# Reading replacements in a minibinder against ATP phosphoribosyltransferase

The target is ATP phosphoribosyltransferase from Pseudoramibacter alactolyticus.

Target sequence: MVQKENAKIKMALAKGRVANKTIDRLKEIGYVFPDYAKDSRKLIFTDTTNTVEFFLVKSPDVGTYVEKGAADIGVVGRDVLLEHPANVYELLNLNIGLCRMCVAGFAGTKIQYNRKLTVGTKYPHIAKTYFNRLDQPADLITINGSVELGPILGLCDCIVDIVESGSTLRENGLVVLETLFEISSRLIVNQVSLKTKSQAIDPIIQKFEALAL

Starting binder sequence: RKTFREGELPDPEDPDYEEHYREQIENYEEAVDLIRPMSREELLEGGAAALRLLETAEPELARVVRAYLAAFADRLQLLYGVSEEEVRERARRR

Folding the sequences together gives this model.
């Protein structure tokens, strides 16, 4: 058999801090990408051993690229996986990008009312699921740039968004009202690739797993 | 003094002018939709809050807030004849 059919492992990474930290971990386990730069025009970046390549996509699309087989592996936050479900295997918690999904607003804001709430969010599925569990009607709005503008400008009663330290909320006079769940980046794998490319994927998974902690 | 709409536009010397201009159009149109159900008093308080926020906002946030301020001001003027100075006066109240 011709060994050229042992294809490179393709990774979809969410552009931004998650991708950068993932690339740093890839370097720690032996995969170096000399052509990578923030302003590079290249679509695909290949490591020096010609065994791994990655491309950068918007966070909400990572699951789709892995599900459809355009990528064998993806790295994406738990928040994105919950908001945009995909038929993939979630294999590892990478413990990067640690934050919380929260309800936030002005102190004293009640998240259960006798009336419909207006909720600012970039996570409509997560927000709707949460308020439905409370039997609390909610209308959702999305604000470009910053959802905390919602309460500040009187556009909504509260927001559902990710929070790291909470300092940005406090600087704008907002507080965390509820914490919904913890978030970290997850390594996901295409269901077919895990079986057909196991010789190439398994070492990568094992090396990432050994870095955990 | 520039009107709130004139202040919404990016600096012509901005190295990312085209991108920021497009973003301002999108931000303004978003604001128009979101403020549509607001009462006169809610619009006035929203505009005042936007002005106060601009005193401390970082450049990226300030661009978004300026688009909202313009939308608040436009709707206030068109529906209620409220002037930009009235919005500024409300913002100065403590």
């Amino acid at each position: 058999m011709v060994q050229k059919e042992n294809a490179k492992i393709k990774m979809a990474l969410a552009k931004g801090r998650v991708a950068n930290k993932t690339i740093d971990r890839l370097k720690e386990i032996g995969y170096v990408f000399p052509d990578y730069a923030k302003d590079s025009r290249k679509l695909i970046f290949t490591d020096t051993t010609n065994t791994v390549e990655f491309f950068l996509v918007k966070s909400p699309d990572v699951g789709t690229y892995v599900e459809k087989g355009a990528a064998d592996i993806g790295v994406v936050g738990r928040d994105v996986l919950l908001e945009h479900p995909a038929n993939v295997y979630e294999l590892l918690n990478l413990n990067i990008g640690l934050c919380r999904m929260c309800v936030a607003g002005f102190a004293g804001t009640k998240i259960q009312y006798n009336r419909k709430l207006t909720v600012g969010t970039k996570y409509p599925h997560i927000a709707k699921t949460y308020f439905n569990r409370l039997d609390q009607p909610a209308d959702l709005i999305t604000i470009n740039g910053s959802v905390e503008l919602g309460p500040i400008l009187g556009l909504c009663d509260c927001i559902v968004d990710i929070v790291e330290s909470g300092s940005t909320l406090r600087e704008n006079g907002l507080v965390v009202l509820e914490t919904l769940f913890e978030i970290s980046s997850r390594l996901i794998v295409n269901q077919v690739s895990l079986k057909t490319k196991s010789q190439a994927i398994d070492p990568i998974i094992q090396k990432f797993e050994a870095l955990a902690l | 003094r520039k009107t709130f709409r004139e202040g919404e536009l990016p600096d012509p010397e901005d190295p990312d002018y085209e991108e920021h201009y497009r973003e301002q159009i999108e931000n303004y149109e978003e604001a128009v939709d979101l403020i549509r159900p607001m009462s006169r008093e809610e619009l006035l308080e929203g505009g005042a809050a936007a002005l106060r926020l601009l005193e401390t906002a970082e450049p990226e946030l300030a661009r978004v807030v300026r688009a909202y301020l313009a939308a608040f001001a436009d709707r206030l003027q068109l529906l209620y004849g409220v002037s930009e100075e009235e919005v500024r006066e409300r913002a100065r109240r403590r």

No experiment stands behind the structures or binding outcomes described here; all are computed predictions.

## Thr3Ser + Glu8Ser + Gly47Ala + Gln77Glu

Q: The binder's Thr3 (in a loop), Glu8 (helix 1), Gly47 (helix 3) and Gln77 (helix 4) make no lasting contact with the target. In what direction, if any, would these replacements move predicted binding?

A: Upward, and this mutant becomes the baseline. The new residues also stay off the target, so contacts do not explain the gain. Alanine may steady helix 3 better than glycine, but no replacement is tested alone.

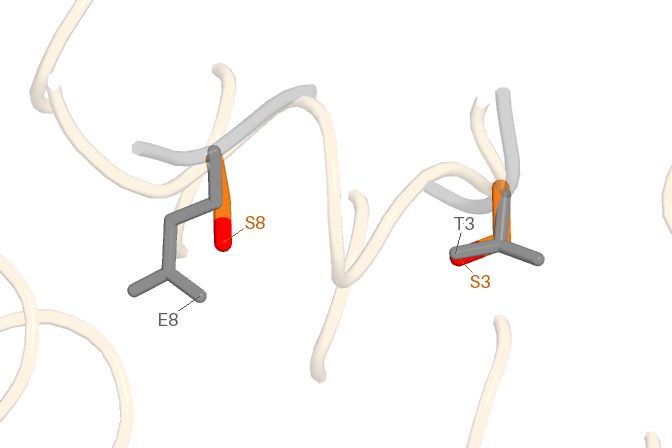
Thr3Ser + Glu8Ser, with old side chains gray and new ones orange; target residues, blue in close-ups, are too distant to appear. Only one of the repeated predictions is pictured each time, with dashes for its possible hydrogen bonds; the text counts only contacts that most of the models share.

## Met38Phe + Val64Leu

Q: Binder loop residue Met38 grazes target Leu153, Gly154 and Leu155, while Val64 in helix 4 rests on target Leu149. How would enlarging both change modelled engagement?

A: It weakens engagement greatly, and the baseline stays. No reliable bound arrangement emerges. Both new residues are hydrophobic, so size or shape may be the trouble.

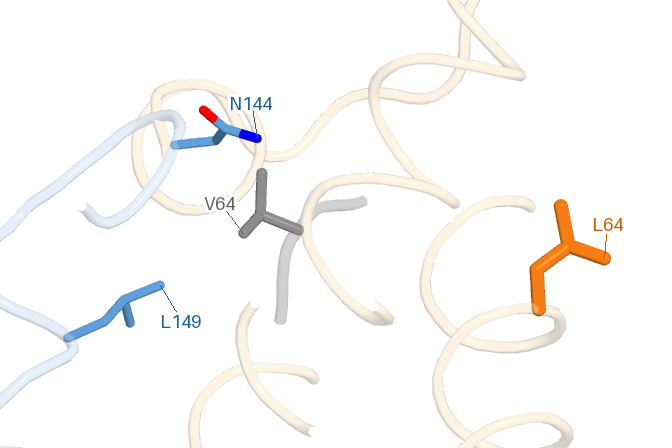
Val64Leu overlaid on the baseline's pose, with target Asn144 and Leu149.

## Glu30Ile + Ile35Leu + Val65Ser + Phe72Val

Q: In binder helix 2, Glu30 lies against target Ile143 and Asn144, hydrogen bonding to the latter's backbone and side chain, and Ile35 brushes target Leu155. In helix 4, Val65 and Phe72 meet target Leu149 and Leu153, respectively. What does this mutant do to predicted affinity?

A: Reduces it sharply, so it is dropped. The binder cannot be placed with confidence. Isoleucine cannot supply glutamate's hydrogen bonds, and serine and valine offer less hydrophobic surface than their predecessors; any of these could contribute.

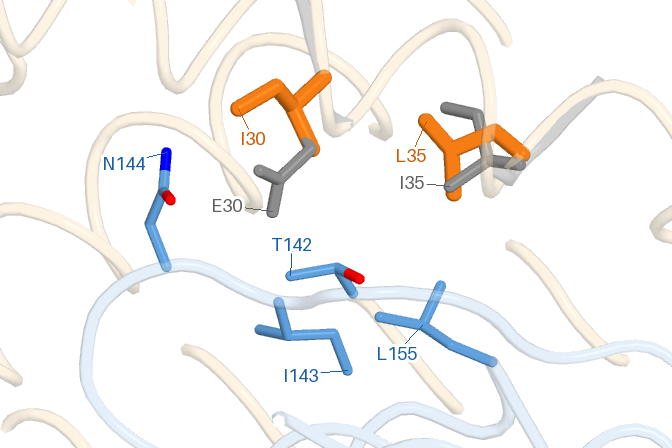
Glu30Ile + Ile35Leu overlaid on the baseline's pose, with target Thr142, Ile143, Asn144 and Leu155.

## Ala49Val + Ala50Gly + Val64Glu + Tyr68Arg

Q: In binder helix 3, Ala49 sits against target Ile152 and Ala50 skims target Leu153. In helix 4, Val64 meets target Leu149 and Tyr68 covers target Leu153 and Leu155. Is this mutant expected to be a better or a worse binder?

A: A far worse one, with no dependable pose, and the baseline stands. Putting charges against three leucines is a plausible cause, though the helix 3 replacements may share the blame.

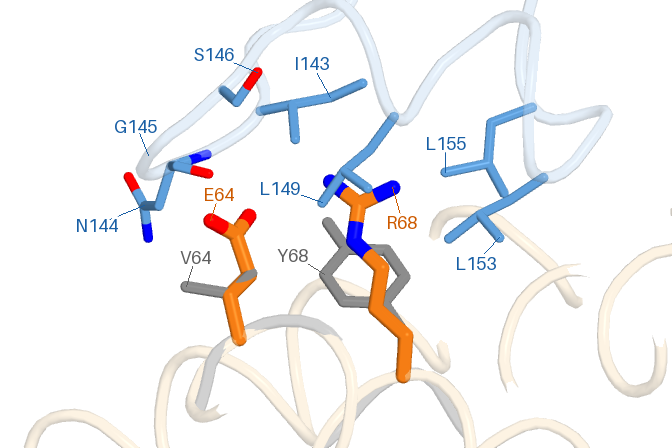
Tyr68Arg + Val64Glu overlaid on the baseline's pose, with target residues including Leu149, Leu153 and Leu155.

## Glu30Ile + Val64Arg

Q: Binder Glu30 hydrogen bonds to target Asn144, and Val64 leans on target Leu149. If we make these replacements, do we lose predicted affinity?

A: No, it is roughly kept, and the baseline is unchanged. Ile30 has no steady partner, while Arg64 still lies on target Leu149 and adds a hydrogen bond to target Ser146. Either that bond offsets the loss, or Glu30's bonds matter less than they appear to.

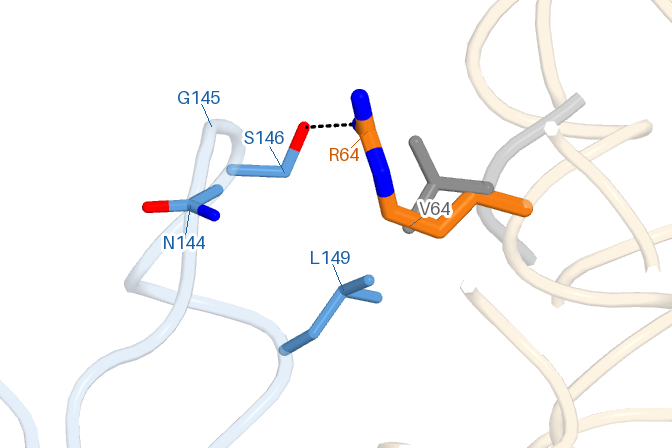
Val64Arg with target Asn144, Gly145, Ser146 and Leu149.

## Glu30Phe + Met38Tyr

Q: Binder Glu30 contacts target Ile143 and Asn144, and Met38 just reaches target residues Leu153 to Leu155. If two aromatic rings here were the only difference from the baseline, would computed binding remain the same?

A: No, it would decrease steeply, so neither is kept. No convincing complex forms in the model. Both mutants with a ring at position 38 fare badly, suggesting limited room there, although each carries another replacement.

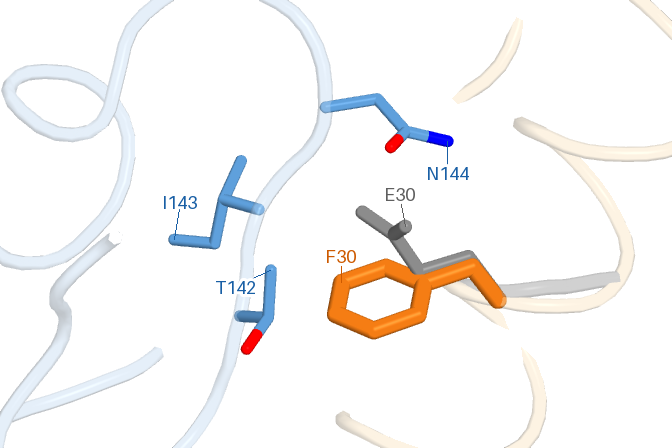
Glu30Phe overlaid on the baseline's pose, with target Thr142, Ile143 and Asn144.

## Ala50Phe + Val65Ile

Q: Binder Ala50 lightly touches target Leu153, and Val65 presses on target Leu149. Which way, if any, would these larger side chains move predicted binding?

A: Far downward, and the baseline holds. The binder's placement becomes uncertain. A ring in place of a methyl group may crowd the interface, and isoleucine could add to that.

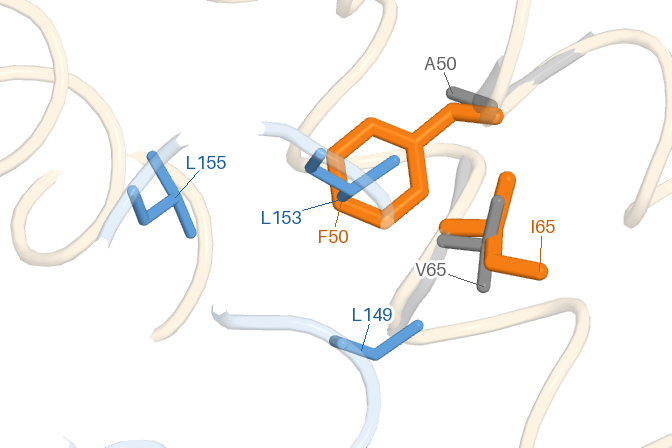
Ala50Phe + Val65Ile overlaid on the baseline's pose, with target Leu149, Leu153 and Leu155.

## Ala50Leu + Val64Ala

Q: Here binder Ala50, at the edge of target Leu153, grows, while Val64, on target Leu149, shrinks. How would that change modelled engagement?

A: It weakens engagement, and the mutant is set aside. Leu50 settles against target Leu153, while Ala64 only grazes target Ser146. Binder Met38 and Tyr68 gain packing on target Leu155 and Leu149, respectively. However, Glu30 loses its bond to the side chain of target Asn144, Leu34 leaves target Ile141, and Val65 leaves target Leu149. These scattered changes suggest that the binder shifts, trading established contacts for new ones.

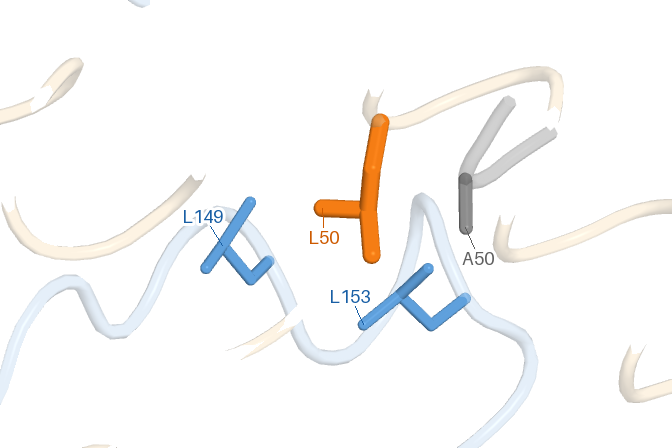
Ala50Leu with target Leu149 and Leu153.

## Asn27Glu + Ile35Pro + Ala49Ile + Leu61Phe

Q: In binder helix 2, Asn27 brushes target Asn144 and Ile35 brushes target Leu155. Ala49 meets target Ile152, and Leu61 in helix 4 meets target Leu149. What do these replacements do to expected affinity?

A: They leave it about where it was, and none is adopted. Glu27 has no stable contact, Pro35 lies against target Ile141 and Leu155, Ile49 against target Leu153, and Phe61 against target Leu149. Binder Arg36 gains hydrogen bonds to the backbone of target Gly154 and Leu155, and Met38 closes on the latter, but Glu30 loses its hydrogen bonds and its hold on target Ile143. Gains and losses seem to cancel.

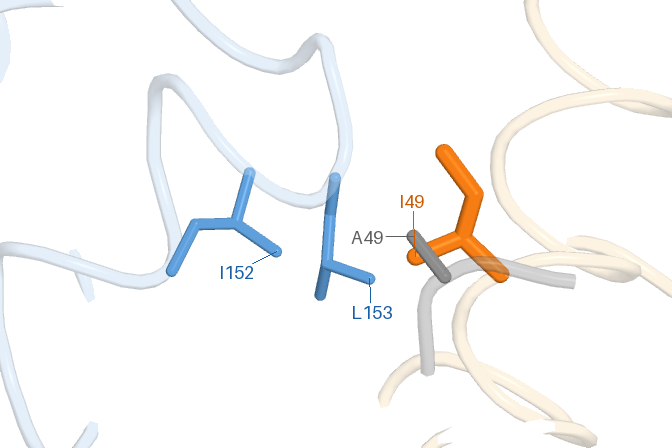
Ala49Ile with target Ile152 and Leu153.

## Val64Ala + Val65Thr

Q: These neighboring valines in binder helix 4 both bear on target Leu149. Does replacing them give a better or a worse predicted binder?

A: A better binder, which becomes the baseline. Ala64 and Thr65 only skim target Leu149, with Ala64 also near target Ser146. Meanwhile, binder Leu53 gains packing on target Ile152, Leu61 on target Glu148, and Tyr68 on target Leu149. Less bulk may let the surrounding residues seat more closely. Val64Ala also appears in the weaker mutant with Ala50Leu, so its company seems to matter.

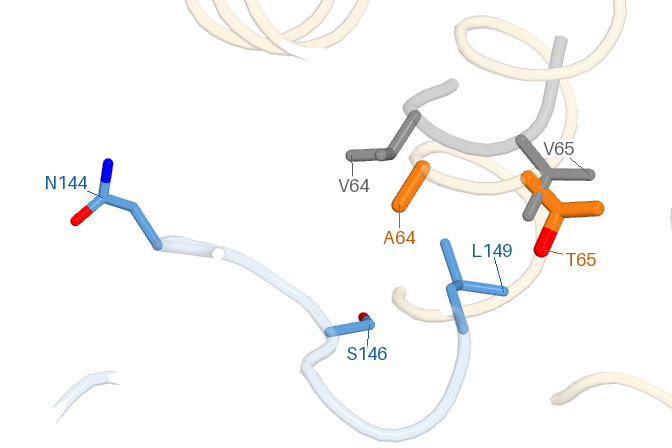
Val64Ala + Val65Thr with target Asn144, Ser146 and Leu149.

## Leu34Val + Tyr68Met

Q: Leu34 in binder helix 2 packs against target Ile141 and Leu155, and Tyr68 now spans target Leu149, Leu153 and Leu155. If we replace both, do we lose computed affinity?

A: Yes, it falls heavily, and both original residues stay. The model offers no trustworthy pose. Hydrophobic character alone appears insufficient: valine has less reach than leucine, and methionine lacks tyrosine's broad ring.

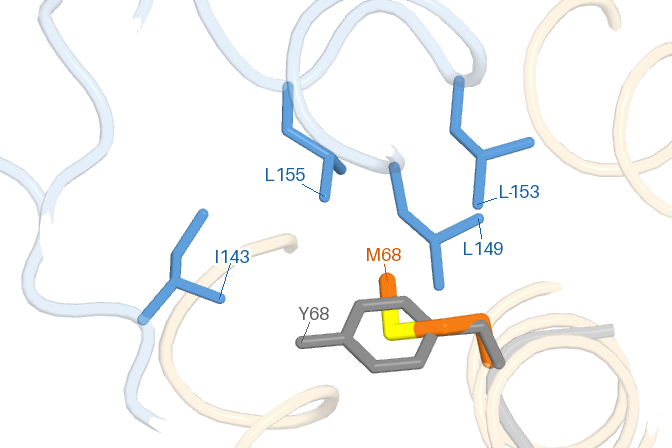
Tyr68Met with target Ile143, Leu149, Leu153 and Leu155.

## Ala49Asn + Leu51Ala + Ala64Val + Thr65Ile

Q: Binder Ala49 now grazes target Ile152 and Leu153, while Leu51, also in helix 3, has no regular target partner. Ala64 skims target Ser146 and Leu149, and Thr65 the latter. With only these differences from the baseline, would predicted binding remain the same?

A: No, it would decrease, so the baseline is retained. Asn49 hydrogen bonds to the backbone of target Ile152, Ile65 packs against target Leu149, Val64 brushes target Asn144 and Leu149, and Ala51 stays clear. Yet Leu61 loses target Glu148 and Tyr68 loses target Leu149. Both contacts arrived with Val64Ala + Val65Thr, so renewed bulk may undo that closer fit.

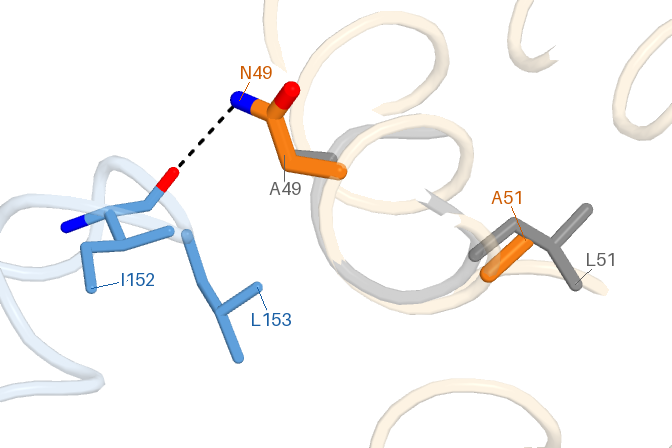
Ala49Asn + Leu51Ala with target Ile152 and Leu153.

## Leu61Asp + Leu79Gly

Q: In binder helix 4, Leu61 lies against target Glu148 and Leu149, while Leu79 has no persistent target contact. In what direction, if any, would this pair move modelled binding?

A: No clear direction; it stays put, as does the baseline. Neither new residue holds on to the target, though binder Met38 gains packing on target Leu155. Leu61's contacts appear dispensable, or are compensated here.

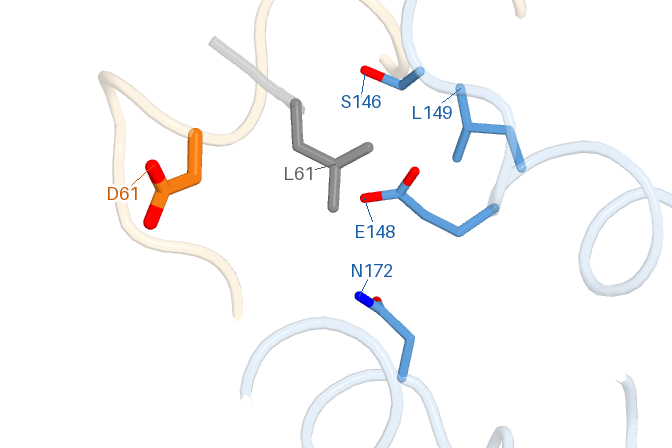
Leu61Asp with target Ser146, Glu148, Leu149 and Asn172.

## Leu34Thr + Ala49Tyr + Ala64Glu + Thr65Trp

Q: Binder Leu34 rests on target Ile141 and Leu155. Ala49 lightly meets target Ile152 and Leu153, and Ala64 and Thr65 lightly meet target Leu149. How would these replacements change predicted engagement?

A: They weaken it severely and are discarded. No bound position is well supported. Threonine may cover the hydrophobic patch poorly, while the other three add bulk or charge close to the target; their effects cannot be separated.

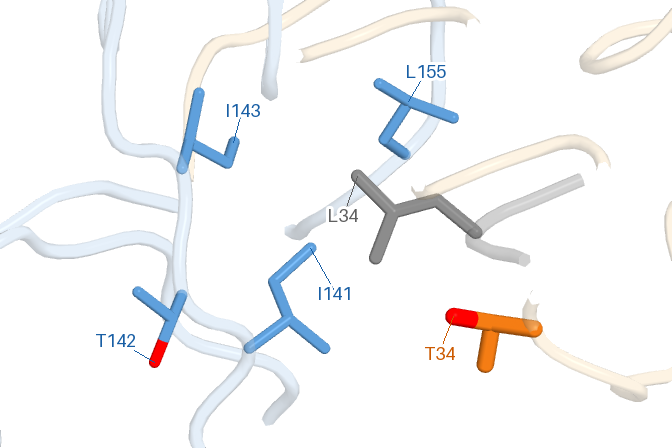
Leu34Thr overlaid on the baseline's pose, with target Ile141, Thr142, Ile143 and Leu155.

## Glu30Ile + Phe72Val

Q: Binder Glu30 touches target Ile143 and hydrogen bonds to target Asn144, while Phe72 sits on target Leu153. What does this pair do to computed affinity?

A: Reduces it greatly, leaving the baseline in place. The pose is too uncertain to interpret. Since Glu30Ile is tolerated alongside Val64Arg, suspicion falls on losing the Phe72 ring, although Arg64 may have masked a cost at position 30.

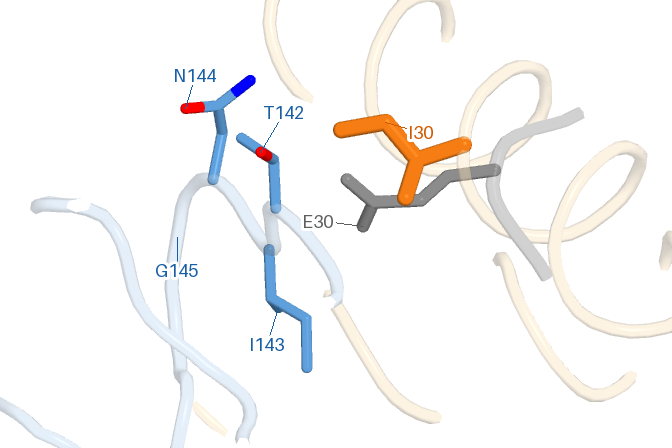
Glu30Ile with target Thr142, Ile143, Asn144 and Gly145.

## Glu29Ala + Val32Ala

Q: Glu29 and Val32 sit in binder helix 2 without consistently touching the target. Are two alanines expected to make a better or a worse binder?

A: A better binder, and both are carried forward. Neither alanine engages the target, so contacts offer no explanation. Alanine favors helices and might stabilize the one presenting Glu30 and Leu34.

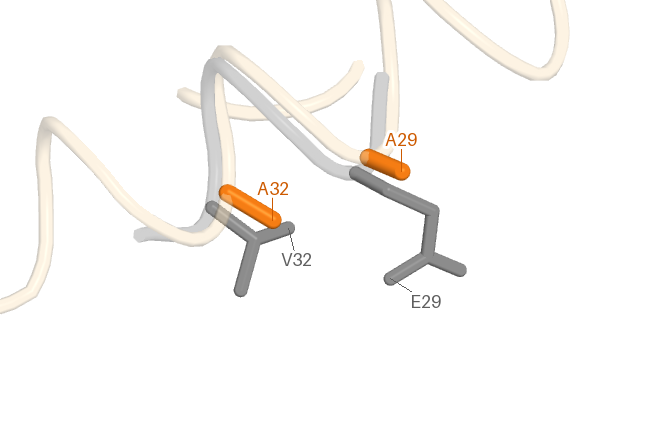
Glu29Ala + Val32Ala, with no target residue near enough to be drawn.

## What this target wants from a binder

The best design combines Thr3Ser + Glu8Ser + Glu29Ala + Val32Ala + Gly47Ala + Val64Ala + Val65Thr + Gln77Glu. It is predicted to bind far better than the starting design, with a confidently modelled interface.

Final binder sequence: RKSFREGSLPDPEDPDYEEHYREQIENYAEAADLIRPMSREELLEGAAAALRLLETAEPELARATRAYLAAFADRLELLYGVSEEEVRERARRR

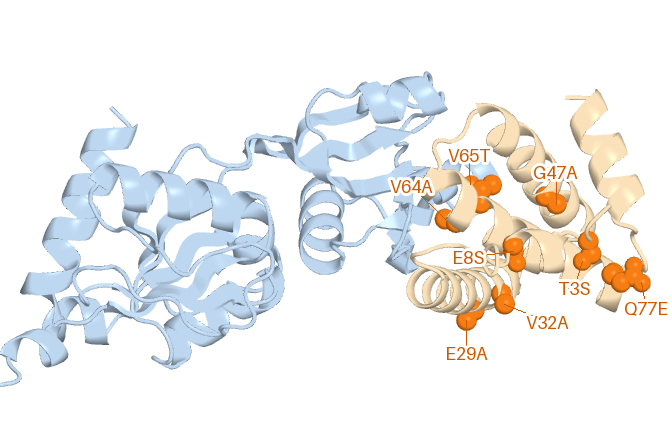
The whole final complex, with the target pale blue, the binder pale orange and side chains that differ from the start as orange spheres.

The predictions favor a binder that covers the target's hydrophobic patch with well-fitted side chains. Binder Leu34 reaches target Ile141 and Leu155, Tyr68 spans target Leu149, Leu153 and Leu155, Phe72 and Ala50 meet target Leu153, and Leu53 meets target Ile152. Leucine at 34 and aromatic rings at 68 and 72 look worth preserving, since every mutant altering them fares far worse, though always with other replacements present.

Around these residues, the predictions favor small side chains: alanine at binder positions 50 and 64, and threonine at 65. Glu30 supplies hydrogen bonds to target Asn144, but mutants that bond to the target elsewhere can lose them and stay comparable. Position 61 appears tolerant. Binder Glu58 lies near the like-charged target Glu171, a possible repulsion that remains untested.

The predictions disfavor mutants with rings at binder position 38, bulk at 50 or 65, or glutamate at 64, although arginine there is accommodated. They also reward some replacements away from the interface, possibly because alanine steadies the helices that carry the contacts.